Side-chain replacements in a minibinder against a release factor 3 domain protein

Target, a peptide chain release factor 3 C-terminal domain-containing protein: MPSFSPELFAYLKSTDPSQYKNFKKGVSELQEEGAVQILQSLDESKRDPILAAVGQLQFEVVQYRLQEEYGVETRLEPLGFSLARWVVEGWDALEKAGRLFNTVVVKDRWDAPVLLFKNQWNLEQVAGDCPDLKLSAIAIPPSL

Starting minibinder, 89 residues: GIILDVSGKGERVRIELPIDEDFDEKKLKKSIKIVVKILEKHGFTVNVYETEDDDELDEDVTIPPDSSLEREVRELIYAIFYKYFRKPQ

Structure prediction before any mutation:
């Protein structure tokens, strides 16, 4: 089990639209290997995957592999968040918690809800405002 | 197993990778080269070697997990070797 949770987030974008199919293939295959953690915006107009990492070196590995293995040049568009928490009890629990200030809701590869926070203070404020909302610092794979 | 001994910026960490028949040897060697190349680009010295048995991993488990170098190296390993990475021996 990893002892770390993500602290860096960025949209991953292909720099050449003609390579979009290879880009999608490469991201999907790296995710299936467990080589990268991917989040997805709930906004349908934002289809670029969100990379989630603990450090900048992980971003470099993903971009390197996409270039070398799939021939796809990419760029990163950083997000202004520094923490992620999985909502342990899922979408129903998140909806019951109501409005959460200064957070963004995204989803993981299993369509589970994930909250992005700007900093630790932001997380502590939300946890205090919603004491019944159970949060995990790491992803919660579905039971098989 | 295979040891990655990473040092630089006043820190050192040793991480053992398991060697078993389930690894694709070519894929493993390629992945190690990528990790080494990235770490050396950032000014770290990396030695890769093999040992029969090593209690070093128990000592590494007791080291605070969020030291700068250990965290970065474990993240790289997690990103590349997640499928093959197991609890340290």
């Amino acid at each position: 089990m990893p002892s770390f949770s993500p602290e860096l987030f960025a949209y991953l974008k292909s720099t050449d639209p003609s390579q979009y199919k290879n880009f999608k293939k490469g991201v999907s295959e790296l995710q299936e290997e467990g080589a990268v953690q991917i989040l997805q915006s709930l906004d349908e107009s934002k289809r670029d995957p969100i990379l989630a990492a603990v450090g900048q070196l992980q971003f470099e590995v993903v971009q390197y592999r996409l270039q070398e293995e799939y021939g796809v040049e990419t760029r990163l568009e950083p997000l202004g968040f520094s923490l992620a928490r999985w909502v342990v009890e899922g979408w129903d629990a998140l909806e019951k918690a109501g409005r959460l200030f200064n957070t963004v809701v995204v989803k993981d590869r299993w369509d589970a809800p994930v909250l992005l926070f700007k900093n630790q203070w932001n997380l502590e404020q939300v946890a205090g405002d919603c004491p019944d909302l159970k949060l995990s610092a790491i992803a919660i794979p579905p039971s098989l | 197993g295979i040891i990655l001994d990473v040092s630089g910026k006043g820190e050192r960490v040793r991480i053992e990778l398991p060697i078993d028949e389930d690894f694709d040897e070519k894929k493993l060697k390629k992945s190690i080269k990528i990790v080494v190349k990235i770490l050396e680009k950032h000014g770290f010295t990396v030695n890769v070697y093999e040992t029969e048995d090593d209690d070093e991993l128990d000592e590494d488990v007791t080291i605070p997990p969020d030291s700068s170098l250990e965290r970065e190296v474990r993240e790289l390993i997690y990103a590349i070797f997640y499928k093959y990475f197991r609890k340290p021996q």

The target site includes a helical stretch bearing Leu57, Glu60, Val61, Tyr64 and Arg65, along with Glu33, Ala35, Val54 and residues near the N-terminus. All structures and binding outcomes here are computational estimates, and none has been measured. Each trial is compared with the reference, the best design so far. The first reference is the starting design, which has no reliable placement on the target.

Trial 1. L76A, in the binder's second helix, is predicted to improve binding. The binder now settles into a defined position, with Ala76 against target Leu57. A methyl group may fit where leucine is too bulky, though there are no earlier contacts to compare. This variant becomes the reference.

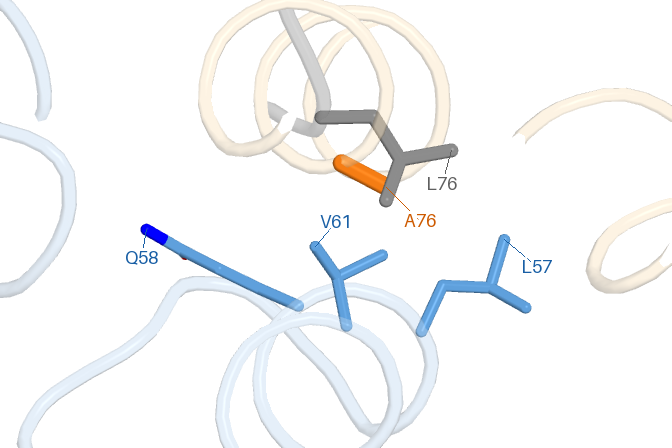
L76A near target Leu57, Gln58 and Val61, with the old side chain gray, the new one orange and target residues blue. Throughout, dashed lines are the polar contacts of just the one model drawn; the description keeps to bonds found in a majority of the models.

Trial 2. With A79M and K83R in the second helix, predicted affinity decreases. In the reference, Ala79 rests on target Val61 and its backbone hydrogen-bonds to Arg65, while Lys83 lies against target Glu33. The variant cannot be placed reliably. Methionine may crowd a close approach, but the two effects are not separated.

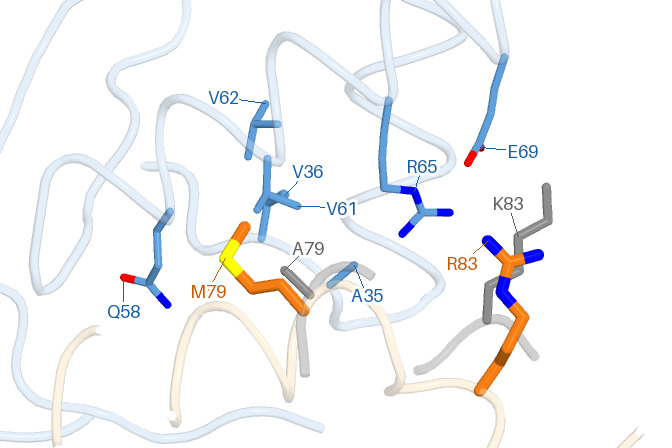
A79M and K83R with target Ala35, Val61, Arg65, Glu69 and nearby residues.

Trial 3. L39Y and R71N together are expected to reduce affinity. Leu39, in the first helix, only grazes target Leu57, while Arg71, in the second, forms a salt bridge with target Glu7. The variant has no dependable pose. Short, neutral asparagine cannot supply that charge pair, although the larger tyrosine could also be responsible.

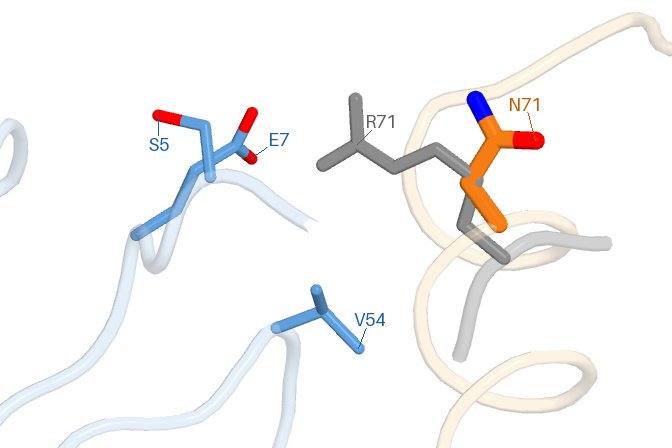
R71N near target Ser5, Glu7 and Val54, with the variant overlaid on the earlier design's pose.

Trial 4. The I38Q variant is expected to be a weaker binder. Ile38 sits in the first helix against target Glu60, Val61 and Tyr64, and with glutamine the binding position becomes uncertain. A polar amide probably suits the valine and aromatic ring less well than a branched hydrocarbon does.

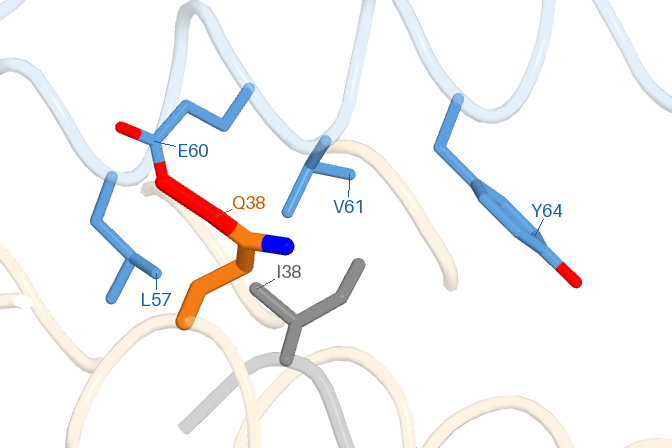
I38Q beside target Leu57, Glu60, Val61 and Tyr64.

Trial 5. Y82S, late in the second helix, makes the modelled interaction stronger. Tyr82 lies against target Gly34, whereas Ser82 nestles against target Glu33 and hydrogen-bonds to both Glu33 and Arg65. A small hydroxyl that can donate and accept hydrogen bonds seems well matched to these charged neighbors. Ser82 joins the reference.

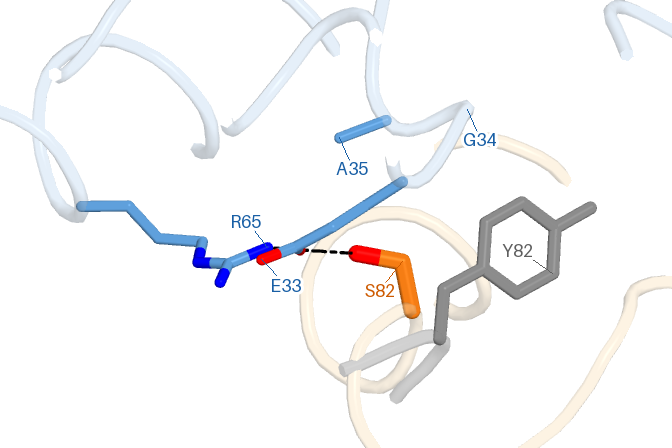
Y82S with target Glu33, Gly34, Ala35 and Arg65.

Trial 6. Predicted affinity decreases sharply with E72N and A79L. In the reference, Glu72 lies over target Gly55 and Leu57 and hydrogen-bonds to the backbone of Gln56 and Leu57, while Ala79 fits against target Ala35 and Val61. No trustworthy pose remains. Asparagine may fall short of that backbone, leucine may be too large, or both.

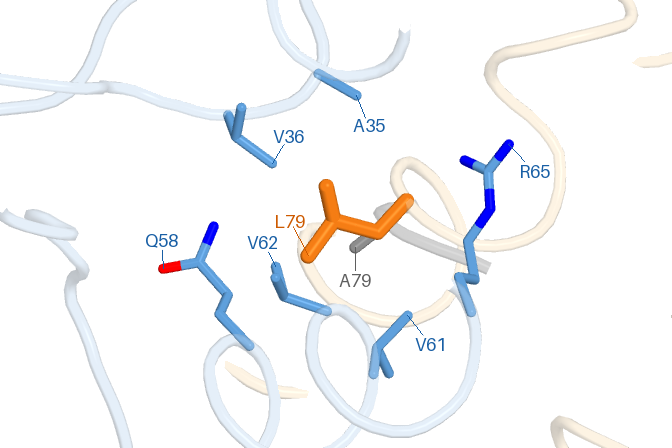
A79L among target Ala35, Val36, Gln58, Val61, Val62 and Arg65.

Trial 7. I80A is expected to enhance affinity. Ile80, in the second helix, presses against target Val61 and Arg65, which Ala80 only brushes. Lighter contact does not itself explain a gain, but alanine may relieve crowding, and it favors helix formation. The reference now carries Ala76, Ala80 and Ser82.

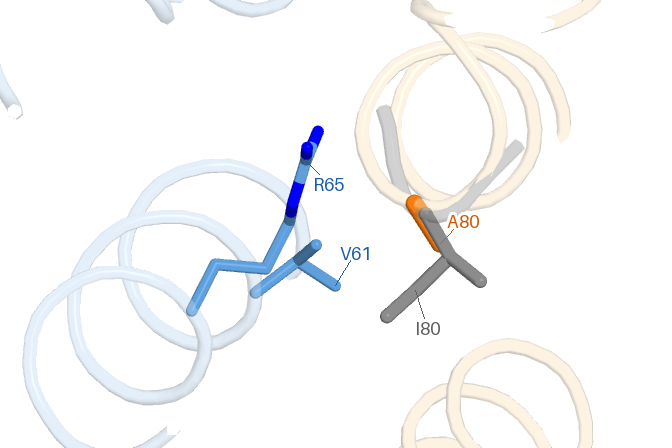
I80A opposite target Val61 and Arg65.

Trial 8. Q89W, at the binder's C-terminus, leaves predicted affinity essentially unchanged. Gln89 has no lasting contact with the target, and Trp89 just skims target Glu32. Binder Lys83 also loses its proximity to the like-charged target Arg65. The large ring apparently finds little surface to cover, and it is not kept.

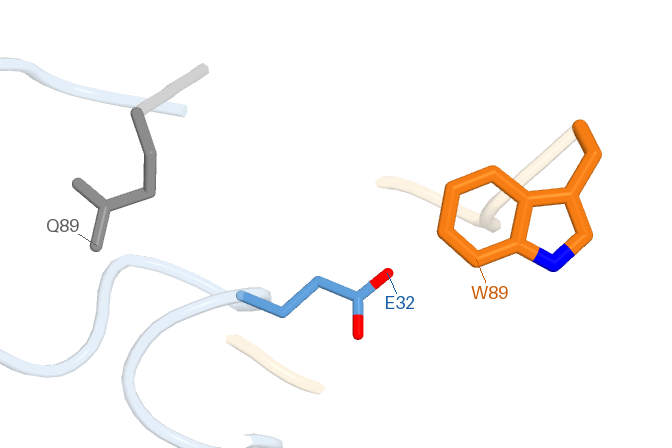
Q89W near target Glu32, with the old binder overlaid on the new pose.

Trial 9. K83R alone is predicted to make little difference to binding. Both side chains lie against target Glu33 and near the positive Arg65. Arg83 gives up lysine's salt bridge with target Glu69 and gains a backbone hydrogen bond to Glu33, perhaps an even trade. This makes A79M the likelier cause in trial 2, though the reference has changed since. Lys83 stays.

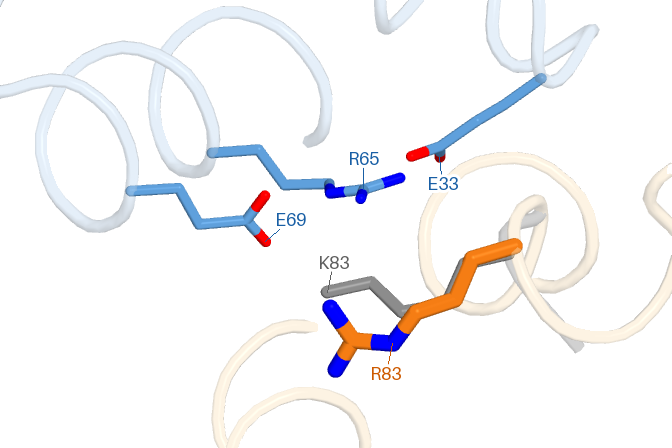
K83R with target Glu33, Arg65 and Glu69.

Trial 10. K41E with A79H is expected to give a much weaker binder. In the first helix, Lys41's salt bridge with target Glu60 becomes a pairing of like charges. His79 hydrogen-bonds to target Gln58 and the Gly34 backbone but loses alanine's contact with Val61. Binder Leu39 gains contact with target Leu57, while Ser82 stops packing against target Glu33 and Ala35. Repulsion and displacement by the ring are both plausible causes.

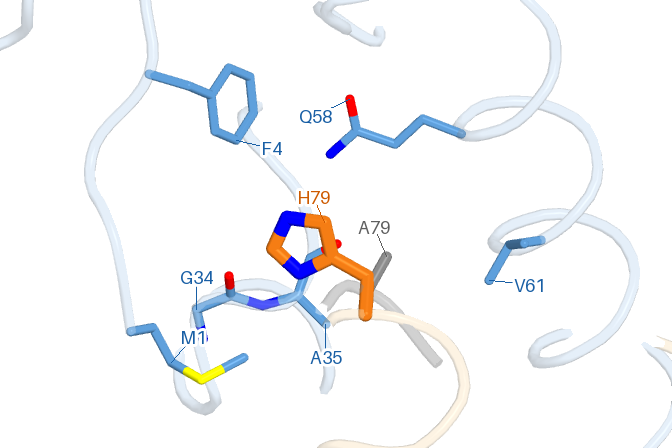
A79H with target Gly34, Ala35, Gln58, Val61 and nearby residues.

Trial 11. E72F is predicted to impair binding. Phe72 still touches target Gly55, but loses glutamate's contact with Leu57 and its hydrogen bond to the Gln56 backbone. The exposed backbone at the start of this target helix probably favors a hydrogen-bond acceptor with enough reach, which would also fit trial 6.

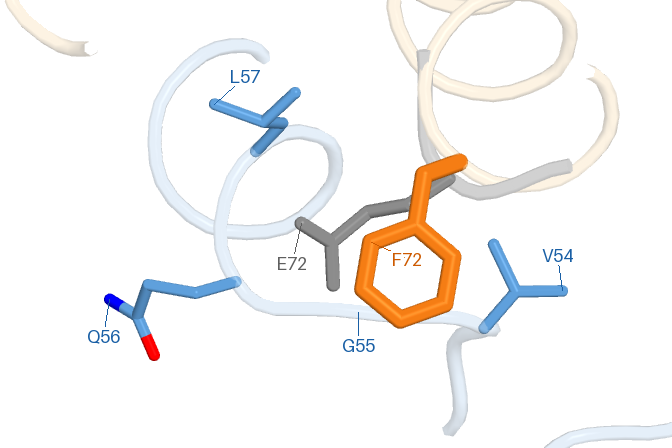
E72F beside target Val54, Gly55, Gln56 and Leu57.

Trial 12. The modelled interaction gets far weaker with A76N and F85K. Asn76 keeps alanine's contact with target Leu57 and adds Gln58, and binder Ile38 also reaches Leu57. In the binder's tail, Phe85 lightly touches target Met1, while Lys85 finds no consistent partner. Burying an amide beside leucine may be costly, but the loss cannot be assigned to either replacement.

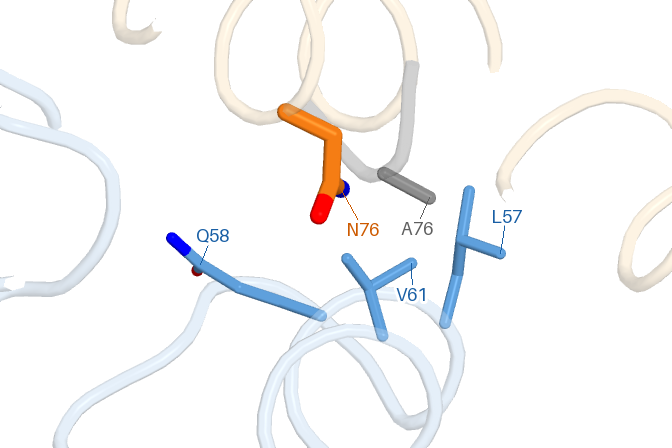
A76N against target Leu57, Gln58 and Val61.

Trial 13. I34Y, in the first helix, is expected to leave affinity about the same. Both isoleucine and tyrosine lie against target Tyr64, so an aliphatic or aromatic surface appears to serve here. The reference keeps Ile34.

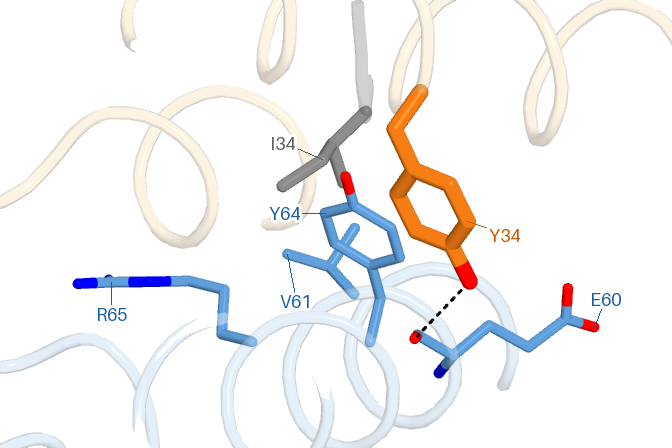
I34Y with target Glu60, Val61, Tyr64 and Arg65.

Trial 14. With E75T and K83D, predicted affinity holds roughly level. Thr75 retains glutamate's contact with target Val54 but loses Phe4. Asp83 loses the salt bridge to target Glu69 and exchanges a like-charged neighbor, Arg65, for another, Glu33, to which it makes a backbone hydrogen bond. Binder Lys30 now pairs with Glu69, and binder Ile34 reaches target Val61 and Arg65. Gains and losses may cancel, and neither replacement is kept.

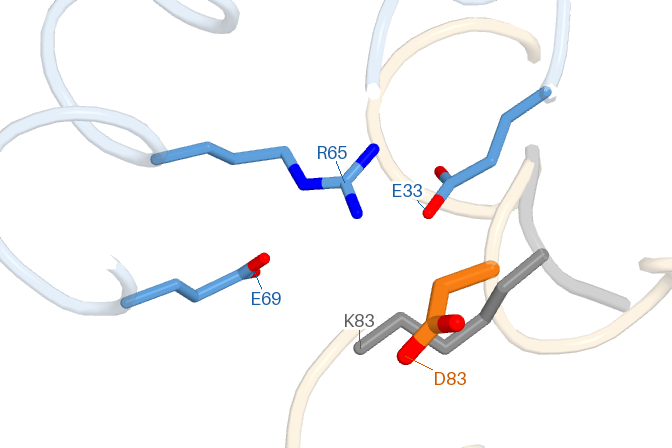
K83D with target Glu33, Arg65 and Glu69.

Trial 15. K41P and E56N together are predicted to improve binding. Pro41 gives up the salt bridge with target Glu60, and neither it nor binder loop position 56 makes steady contact. Binder Ile34 extends onto target Val61 and Arg65, but it also does so in trial 14, so the contacts leave the gain largely unexplained. The Lys41 salt bridge appears dispensable. Both replacements enter the reference.

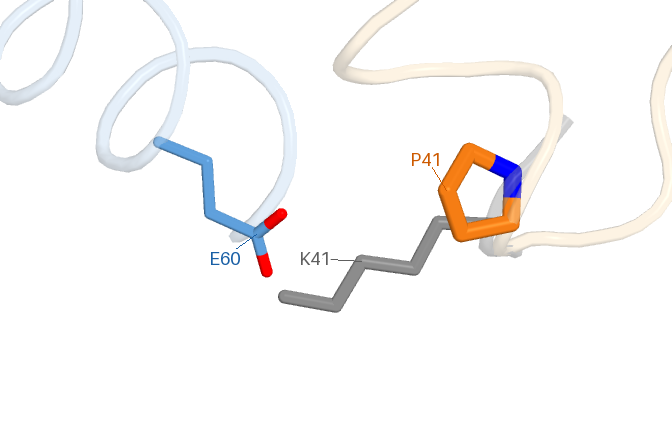
K41P near target Glu60.

Trial 16. I34K is expected to reduce affinity greatly. Lys34 keeps isoleucine's contact with target Tyr64 but loses Val61 and Arg65, while binder Leu39 gains target Leu57. Given the earlier tolerance of tyrosine, the likely problem is a positive charge on a largely nonpolar patch beside Arg65. Ile34 is retained.

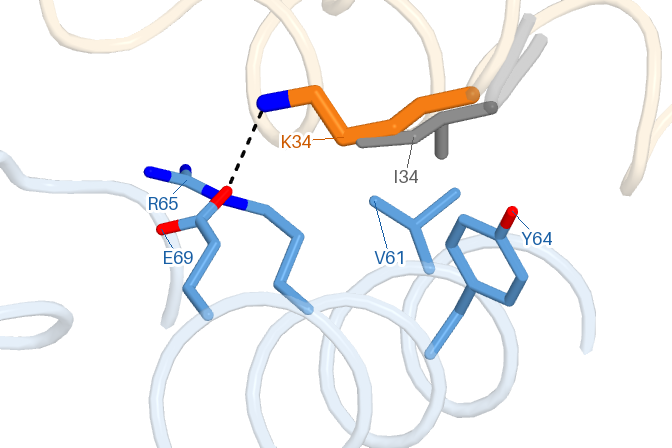
I34K with target Val61, Tyr64, Arg65 and Glu69.

The best design comes from trial 15 and carries K41P, E56N, L76A, I80A and Y82S. It has a confidently modelled interface and is expected to be a far stronger binder than the start.

Final sequence: GIILDVSGKGERVRIELPIDEDFDEKKLKKSIKIVVKILEPHGFTVNVYETEDDDNLDEDVTIPPDSSLEREVREAIYAAFSKYFRKPQ

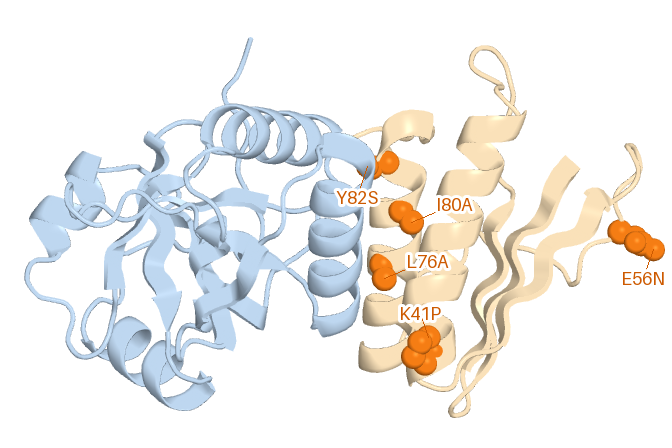
The final complex, with the target pale blue, the binder pale orange and side chains that differ from the start as orange spheres.

The predictions favor two binder helices covering target Leu57, Val61 and Tyr64. The first needs hydrophobic side chains at positions 34 and 38, supported in the final model by Lys37 against target Tyr64 and His42 hydrogen-bonded to target Glu60. The second does best with small residues: alanine at 76 and 80, serine at 82 to bond with target Glu33 and Arg65, and probably alanine at 79, where larger residues are tested only in pairs. Binder Glu72 suits the target backbone at Gln56 and Leu57, and binder Arg71 may help through target Glu7. Positions 83 and 89 appear tolerant. The predictions argue against lysine at 34, glutamine at 38, phenylalanine at 72 and added bulk where the second helix approaches the target most closely.